Researcher: The target is a PilZ domain-containing protein from Methylobacterium: MGLVSARTDGHPGSRGEIILASRSPVVECRVLALTATGATLAVPAGTVVTDAITLAIAGEFVMRRCRVVWRRHRRLGVAFELPV

The starting antibody Fv, with each chain numbered sequentially, is: VH: QVQLVQSGAEVKKPGASVKVSCKASGYTGISLSMHWVRQAPGQGLEWMGRISVFFGDTKYAPRLQDRVTMTRDTSTSTVYMELSSLRSEDTAVYYCARGVPDSFGDLAYWGQGTTVTVSS VL: DVVMTQSPLSLPVTLGQPASISCKSSQSLLEGDDYQGLNWFQQRPGQSPRRLIYEASNRASGVPDRFSGSGSGTDFTLKISRVEAEDVGVYYCMQDLQYPYTFGQGTRLEIK

The predicted pose of the binder on its target:
């Protein structure tokens, strides 16, 4: 049987890593919310993120190309680009 | 089940380098970071750094950043830690460790450790 | 760097009795909506460390329920409700909120 939610205290998903369009350093993040079309991410204070990013979420099988749709203090909302 | 299997014990002379490997198995999906932690005889644990397995990005403990290099080979699910300019105080057990996909807490799984002895 | 301070450093305990280990951090380990970057590890003699507790209070898979973690911010506690012979070893707290990850000095638990 597949994995049922492994979190016992209601914490959201998984760690993630964000890579910007160039060979910039990886930005580590926490995935606070995840849907079929997007995610809410927590990032370190002072993090500068471009409008187009690649997101790797621990335990998933593919990376996701995303666009940043909103930003606020230490949070990002991203939309997944449509799969081909 | 996740297993981290490390290379065997090493004996080195001062000034040499050592390269320890850590091969991961049993993990499904994207693996983000592998960490290295060492423990000198009778002492506590010291975090050395980590490598993003998927992207190759590294972060090292400031005390070691001039002597440590971490690399990975994604085709074999193996990461490497190399420590150069070895000194007697580098004698320790070296562990690899990593998190799990479904929690934010880190270092959930540990390798068996690799003993590195630096002696003249 | 975040300094992690454990007490006591040596903890002799009678079998079947409770044990309590304190860990204090030099900075708050609480970030955002209840993430607590505090973990507890057990290292039995001759073995690799084993994670017992993550995010301050969550027992890792396979860890007996006699182990519990509590605390918030800068003050954290690991409790063992009834110490068993297999609990002999060194216990470490560790923060993973920011690099470098840092460990407490360790608490050696022994059966007296």
């Amino acid at each position: 049987m597949g994995l049922v939610s492994a979190r016992t205290d209601g914490h959201p998903g998984s760690r993630g890593e964000i890579i910007l369009a160039s060979r910039s350093p990886v930005v580590e993040c926490r995935v606070l919310a995840l849907t079929a079309t997007g995610a809410t991410l927590a990032v370190p204070a002072g993090t500068v993120v471009t409008d187009a990013i690649t997101l790797a979420i621990a335990g998933e099988f593919v990376m996701r190309r995303c666009r940043v749709v909103w930003r606020r203090h230490r949070r990002l909302g991203v939309a997944f680009e449509l799969p081909v | 089940q996740v297993q981290l299997v490390q290379s065997g014990a090493e004996v080195k002379k001062p000034g040499a380098s050592v390269k320890v490997s850590c091969k991961a198995s049993g993990y499904t999906g994207i693996s983000l970071s592998m960490h290295w932690v060492r423990q000198a005889p009778g002492q506590g644990l010291e975090w050395m750094g980590r490598i993003s397995v998927f992207f190759g990005d590294t972060k090292y403990a400031p005390r070691l950043q001039d002597r440590v290099t971490m690399t990975r080979d994604t085709s074999t699910s193996t990461v490497y830690m190399e420590l150069s300019s070895l000194r007697s105080e580098d004698t320790a057990v070296y562990y690899c460790a990593r998190g799990v996909p479904d929690s934010f807490g880190d270092l959930a799984y540990w390798g068996q450790g690799t003993t590195v002895t630096v002696s003249s | 760097d975040v300094v992690m301070t454990q007490s006591p450093l040596s903890l002799p305990v009678t079998l079947g009795q409770p044990a309590s280990i304190s860990c204090k951090s030099s900075q708050s380990l609480l970030e955002g909506d209840d993430y607590q970057g505090l973990n507890w590890f057990q290292q039995r003699p001759g073995q690799s460390p084993r994670r017992l507790i993550y995010e301050a209070s969550n027992r890792a898979s396979g860890v007996p329920d006699r182990f519990s973690g509590s605390g918030s911010g800068t003050d954290f506690t690991l409790k063992i409700s009834r110490v068993e012979a297999e609990d002999v070893g060194v216990y470490y707290c560790m923060q993973d909120l920011q690099y470098p990850y840092t460990f407490g000095q360790g608490t050696r638990l022994e059966i007296k």

Modeller: All structures and binding effects here are inferred by computation, not observed experimentally.

Researcher: Predict which way H:D106->R shifts affinity. H: and L: mark the binder's heavy and light chains; target residues have no prefix.

Modeller: Downward; predicted affinity drops sharply. H:D106, in CDR-H3, only grazes R15, and the variant has no reliable pose. Replacing a negative charge with a positive one beside that arginine may cause repulsion.

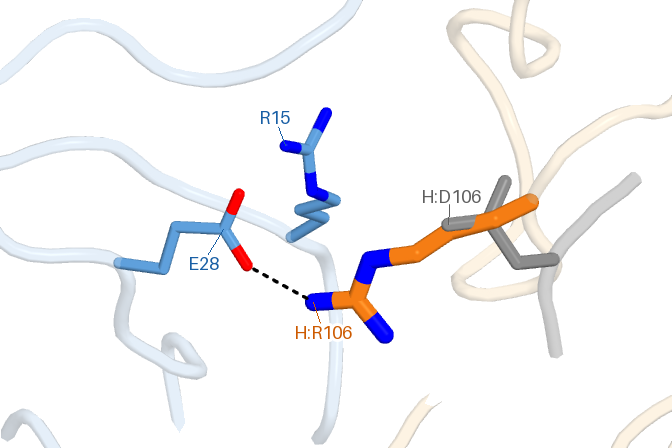
H:D106->R near R15 and E28, with the old side chain gray, the new one orange and target residues blue. Dashes in these pictures mark polar contacts in a single prediction; the text follows the consensus of the predictions, so the two can differ.

Researcher: True or false: H:S52->K would outperform the current lead, still our starting design.

Modeller: False, it is predicted to bind far worse. The small CDR-H2 serine hydrogen-bonds to E17, while the lysine variant cannot be placed confidently. Lysine complements glutamate's charge, but is probably too long here.

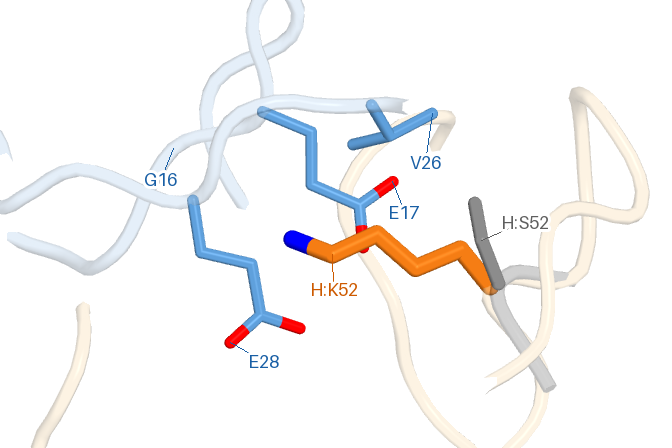
H:S52->K overlaid on the earlier pose, with G16, E17, V26 and E28.

Researcher: Tell me what H:I30->Y with H:D106->Y does to affinity.

Modeller: The pair greatly lowers predicted affinity. H:I30 in CDR-H1 nestles against A56, E60, F61 and V62, with backbone hydrogen bonds to G59 and E60. The variant has no dependable pose. Tyrosine might crowd that patch or the space by R15; the effects cannot be separated.

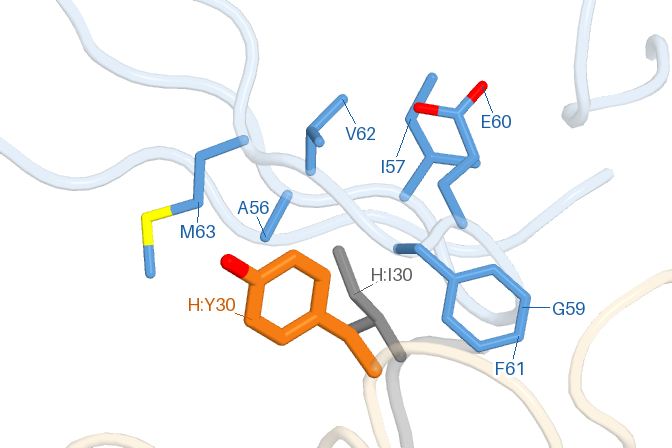
H:I30->Y beside A56, I57 and G59 through M63.

Researcher: Does L:Y99->T cost us any binding?

Modeller: Yes, predicted binding falls. This CDR-L3 tyrosine lies against E28 and hydrogen-bonds to it. Threonine keeps a hydroxyl but probably lacks the reach, though its placement is uncertain.

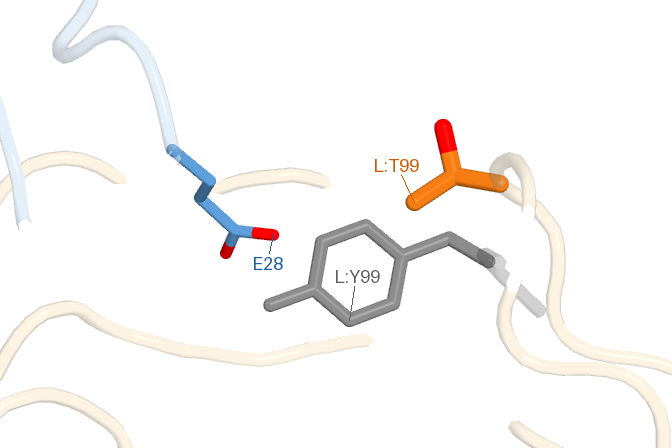
L:Y99->T beside E28.

Researcher: Which way does L:Y101->A move affinity?

Modeller: Downward; a large drop is expected. L:Y101 in CDR-L3 hardly meets R15, and no clear pose emerges with alanine. So slight a contact doesn't explain the loss; the ring may support the antibody's own loops.

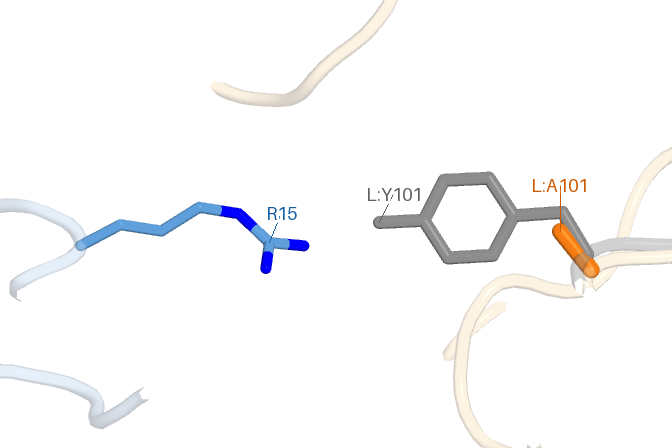
L:Y101->A overlaid on the earlier pose, with R15.

Researcher: True or false: H:Y27->L with L:N58->Y would beat the current lead.

Modeller: False, modelled binding is far weaker. Neither original residue, in CDR-H1 and CDR-L2 respectively, touches the target consistently, and the variant's pose is unresolved. The contacts offer no explanation.

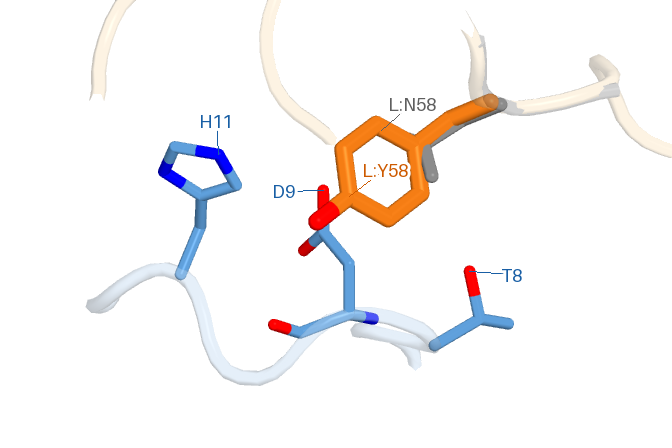
L:N58->Y overlaid on the earlier pose, with T8, D9 and H11.

Researcher: What does H:S52->P do to affinity?

Modeller: It lowers predicted affinity, leaving no trustworthy pose. Proline lacks the hydroxyl that bonds to E17, and its ring may also distort the loop backbone.

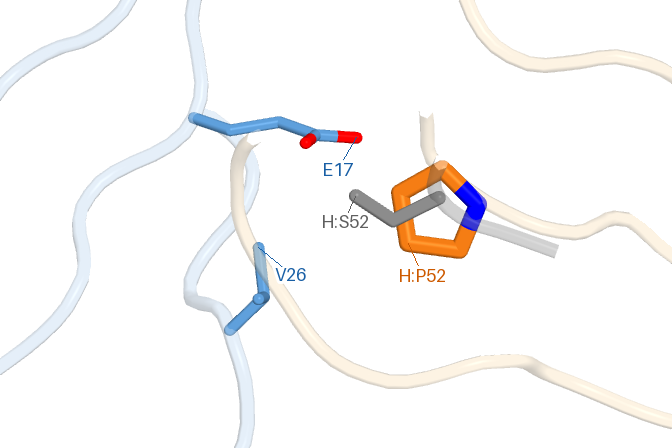
H:S52->P overlaid on the earlier pose, with E17 and V26.

Researcher: Does L:G32->D cost us anything?

Modeller: No, it gains predicted binding and becomes the current lead. The CDR-L1 glycine has no lasting contact, whereas aspartate makes a hydrogen bond to the target's H73, a salt bridge with R74 and a backbone hydrogen bond to R75. Negative charge appears to suit this basic patch.

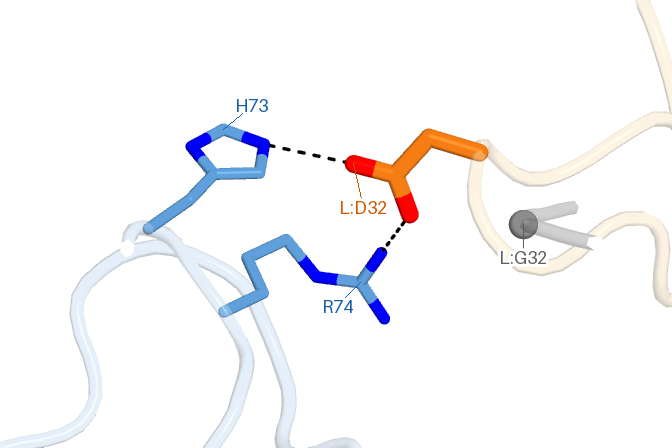
L:G32->D beside target residues H73 and R74.

Researcher: Predict the direction for H:S52->D with L:Y99->L.

Modeller: Steeply downward, in the prediction. The hydroxyls that bond to E17 and E28 both disappear, and no convincing pose remains. Aspartate may also repel E17, but this round isolates neither mutation.

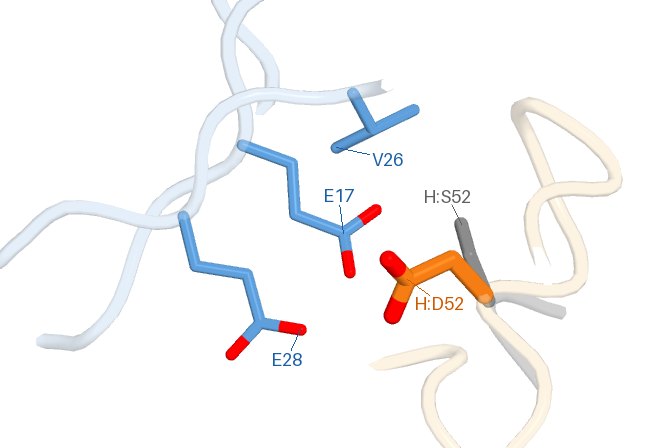
H:S52->D overlaid on the earlier pose, with E17, V26 and E28.

Researcher: True or false: H:S52->F would outperform the current lead.

Modeller: False, it is expected to fall far short. Phenylalanine cannot replace the hydrogen bond to E17, and its pose is uncertain. Together, the substitutions here suggest a need for something small, neutral and polar.

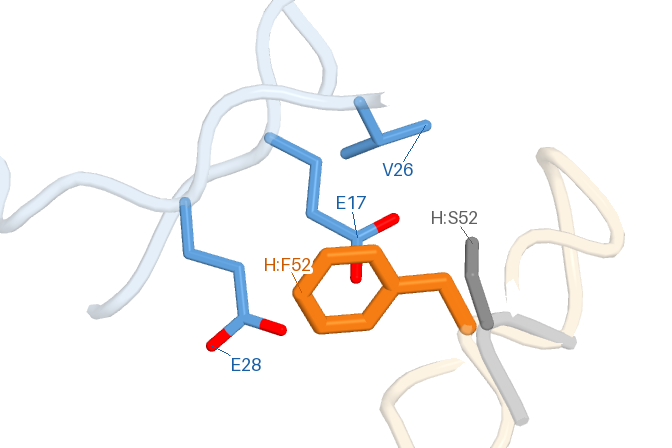
H:S52->F overlaid on the earlier pose, with E17, V26 and E28.

Researcher: Tell me what H:F54->L does to affinity.

Modeller: It lowers computed affinity. The CDR-H2 phenylalanine rests on M63; with leucine, the pose shifts and that position meets V48, V49 and T50. H:S33 loses its hydrogen bond to E17, and H:F55 leaves E17 and A56. Shorter, branched leucine may hold M63 poorly.

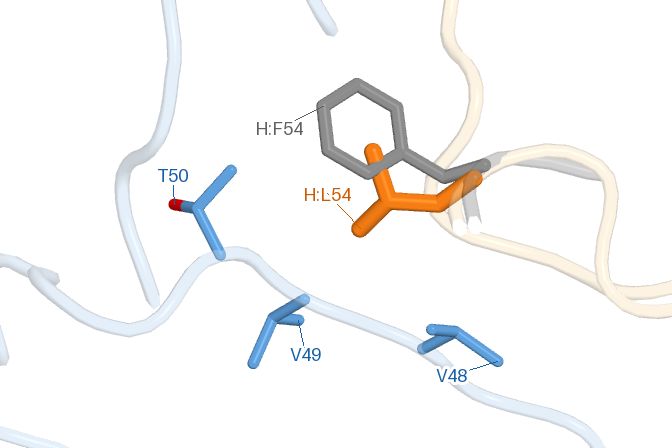
H:F54->L with V48, V49 and T50, the old binder overlaid on the new pose.

Researcher: Is there a binding cost to H:F55->T?

Modeller: No, predicted binding improves greatly, and the current lead takes on this mutation. Phenylalanine in this CDR-H2 position touches E17, I19, V26, A56 and M63; threonine keeps only I19 and V26. Lost contacts alone don't explain a gain, but the ring may crowd the site or bury charged E17 unfavorably.

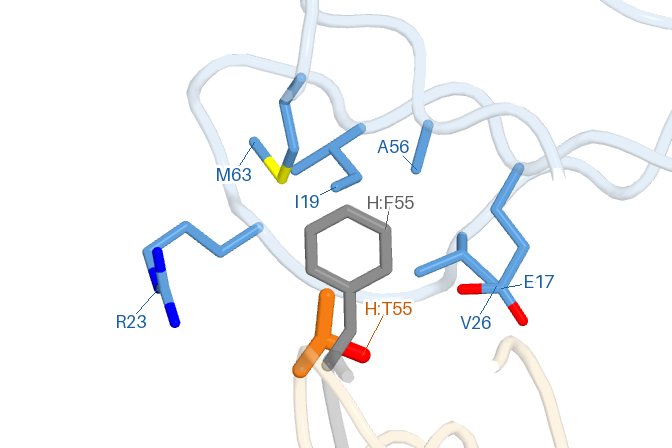
H:F55->T among E17, I19, R23, V26, A56 and M63.

Researcher: Which way does affinity go with H:T55->I and H:F104->H?

Modeller: Downward; it is predicted to drop. Isoleucine keeps I19 and V26 and adds R23 and S24. In CDR-H3, H:F104 spans G13, S14, R30, V31 and target L32, with a backbone hydrogen bond to R15; histidine touches only P12 and G13, bonding to P12's backbone.

Elsewhere, L:D34 gains salt bridges with R30 and R75, but H:D57 loses its packing against V26, H:D106 its packing against R15, and L:D32 its bond to R75. Reduced coverage by H:H104 may matter, though either mutation could be responsible.

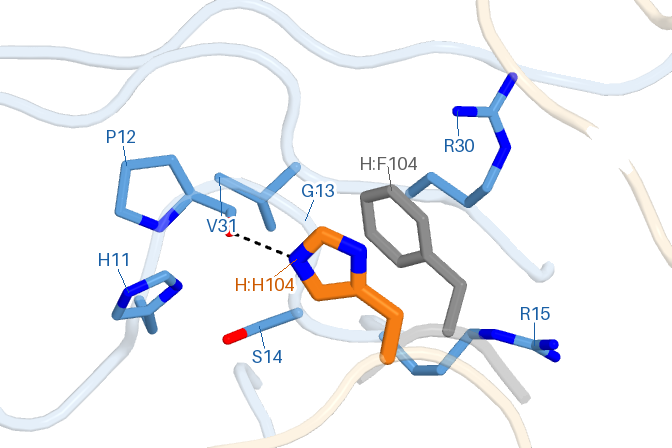
H:F104->H beside target residues H11 through R15, R30 and V31.

Researcher: True or false: H:D57->L would bind better than the current lead.

Modeller: False, predicted binding is much weaker. This CDR-H2 aspartate sits against P25 and V26, hydrogen-bonding to S24 and V26's backbone. Leucine merely touches V26, while H:S33 loses its E17 bond and H:F104 leaves V31. The aspartate's polar contacts probably anchor the loop.

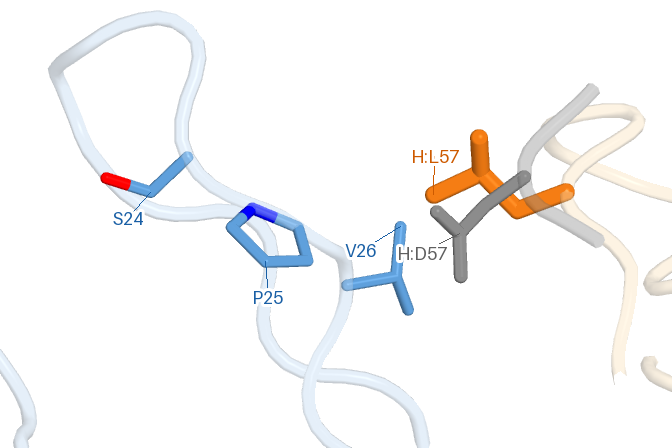
H:D57->L beside S24, P25 and V26.

Researcher: Tell me what H:F54->M with H:F104->Y does to affinity.

Modeller: The pair raises predicted affinity, and both join the current lead. Methionine preserves the M63 contact, perhaps through flexibility that leucine lacks. Tyrosine keeps phenylalanine's contacts except target L32 and adds a hydrogen bond to V31's backbone. That bond plausibly helps, but neither mutation can take sole credit.

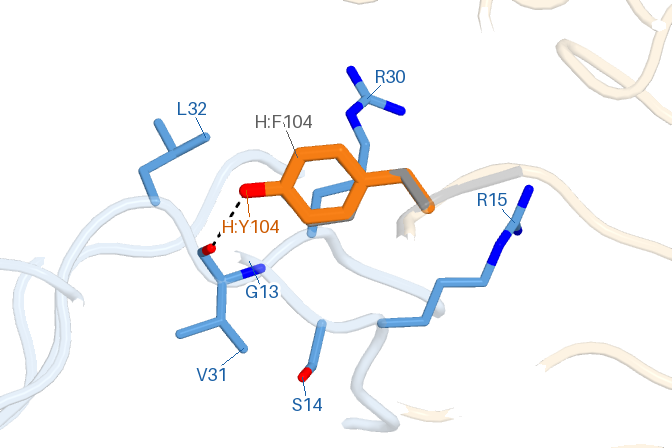
H:F104->Y among target residues G13 through R15 and R30 through L32.

Researcher: Do H:L32->Q and H:D106->N together cost us binding?

Modeller: Yes, the predicted loss is large. H:L32 in CDR-H1 covers R15, G16, E17, A56 and A58; glutamine retains only R15 and A58. H:D106 rests against R15 in the current lead, whereas asparagine just brushes it. H:I30 trades F61 for A58, and L:D32 loses its backbone bond to R75. Poorer hydrophobic packing and lost charge could both contribute.

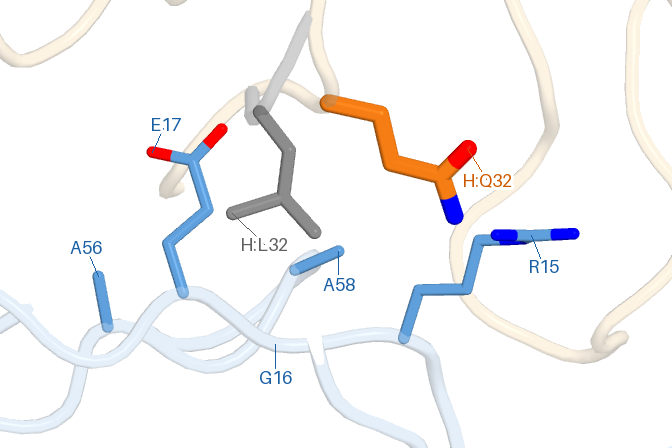
H:L32->Q among R15, G16, E17, A56 and A58.

Researcher: Predict which way H:Y27->S shifts affinity.

Modeller: Neither way; predicted affinity is about unchanged, so the current lead stays. The tyrosine now hydrogen-bonds to G59's backbone, and serine makes no persistent contact, suggesting that bond is dispensable.

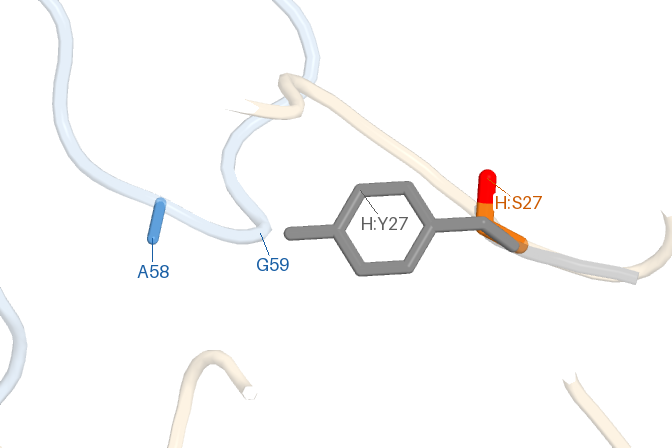
H:Y27->S near A58 and G59.

Researcher: Which design is best overall?

Modeller: The one carrying L:G32->D, H:F55->T, H:F54->M and H:F104->Y, predicted to bind far better than the start: VH: QVQLVQSGAEVKKPGASVKVSCKASGYTGISLSMHWVRQAPGQGLEWMGRISVMTGDTKYAPRLQDRVTMTRDTSTSTVYMELSSLRSEDTAVYYCARGVPDSYGDLAYWGQGTTVTVSS VL: DVVMTQSPLSLPVTLGQPASISCKSSQSLLEDDDYQGLNWFQQRPGQSPRRLIYEASNRASGVPDRFSGSGSGTDFTLKISRVEAEDVGVYYCMQDLQYPYTFGQGTRLEIK

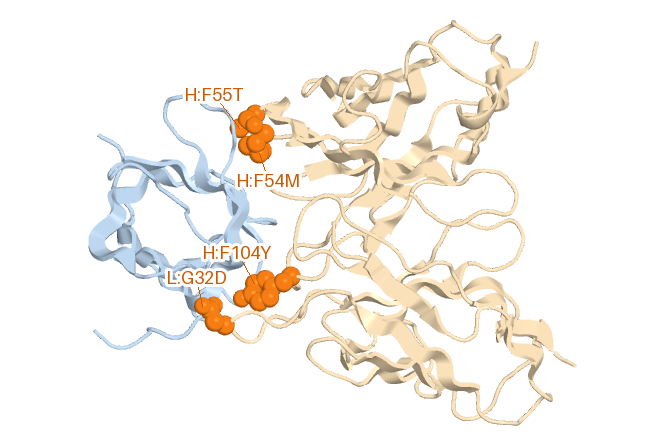
The final complex, with the target pale blue, the binder pale orange and side chains differing from the start as orange spheres.

Researcher: What does this target want from a binder?

Modeller: The predictions favor acidic residues facing its arginines: L:E31, L:D32 and L:D33 around R30, R74 and R75, and L:D96 and H:D106 by R15. They favor hydroxyls at its glutamates, with H:S33 and H:S52 at E17 and L:Y99 at E28, which also forms a salt bridge with H:R50. H:D57 supplies hydrogen bonds to S24 and V26.

For packing, they favor aliphatic H:I30 and H:L32 around A56, methionine or phenylalanine at H:54 against M63, compact threonine at H:55 against I19 and V26, and a large aromatic at H:104 across G13, S14, R30 and V31.

They argue against replacing H:S52, putting positive charge at H:106, using leucine at H:54 or H:57, or shrinking L:Y99 or L:Y101. Fit appears to matter more than how many residues a side chain touches.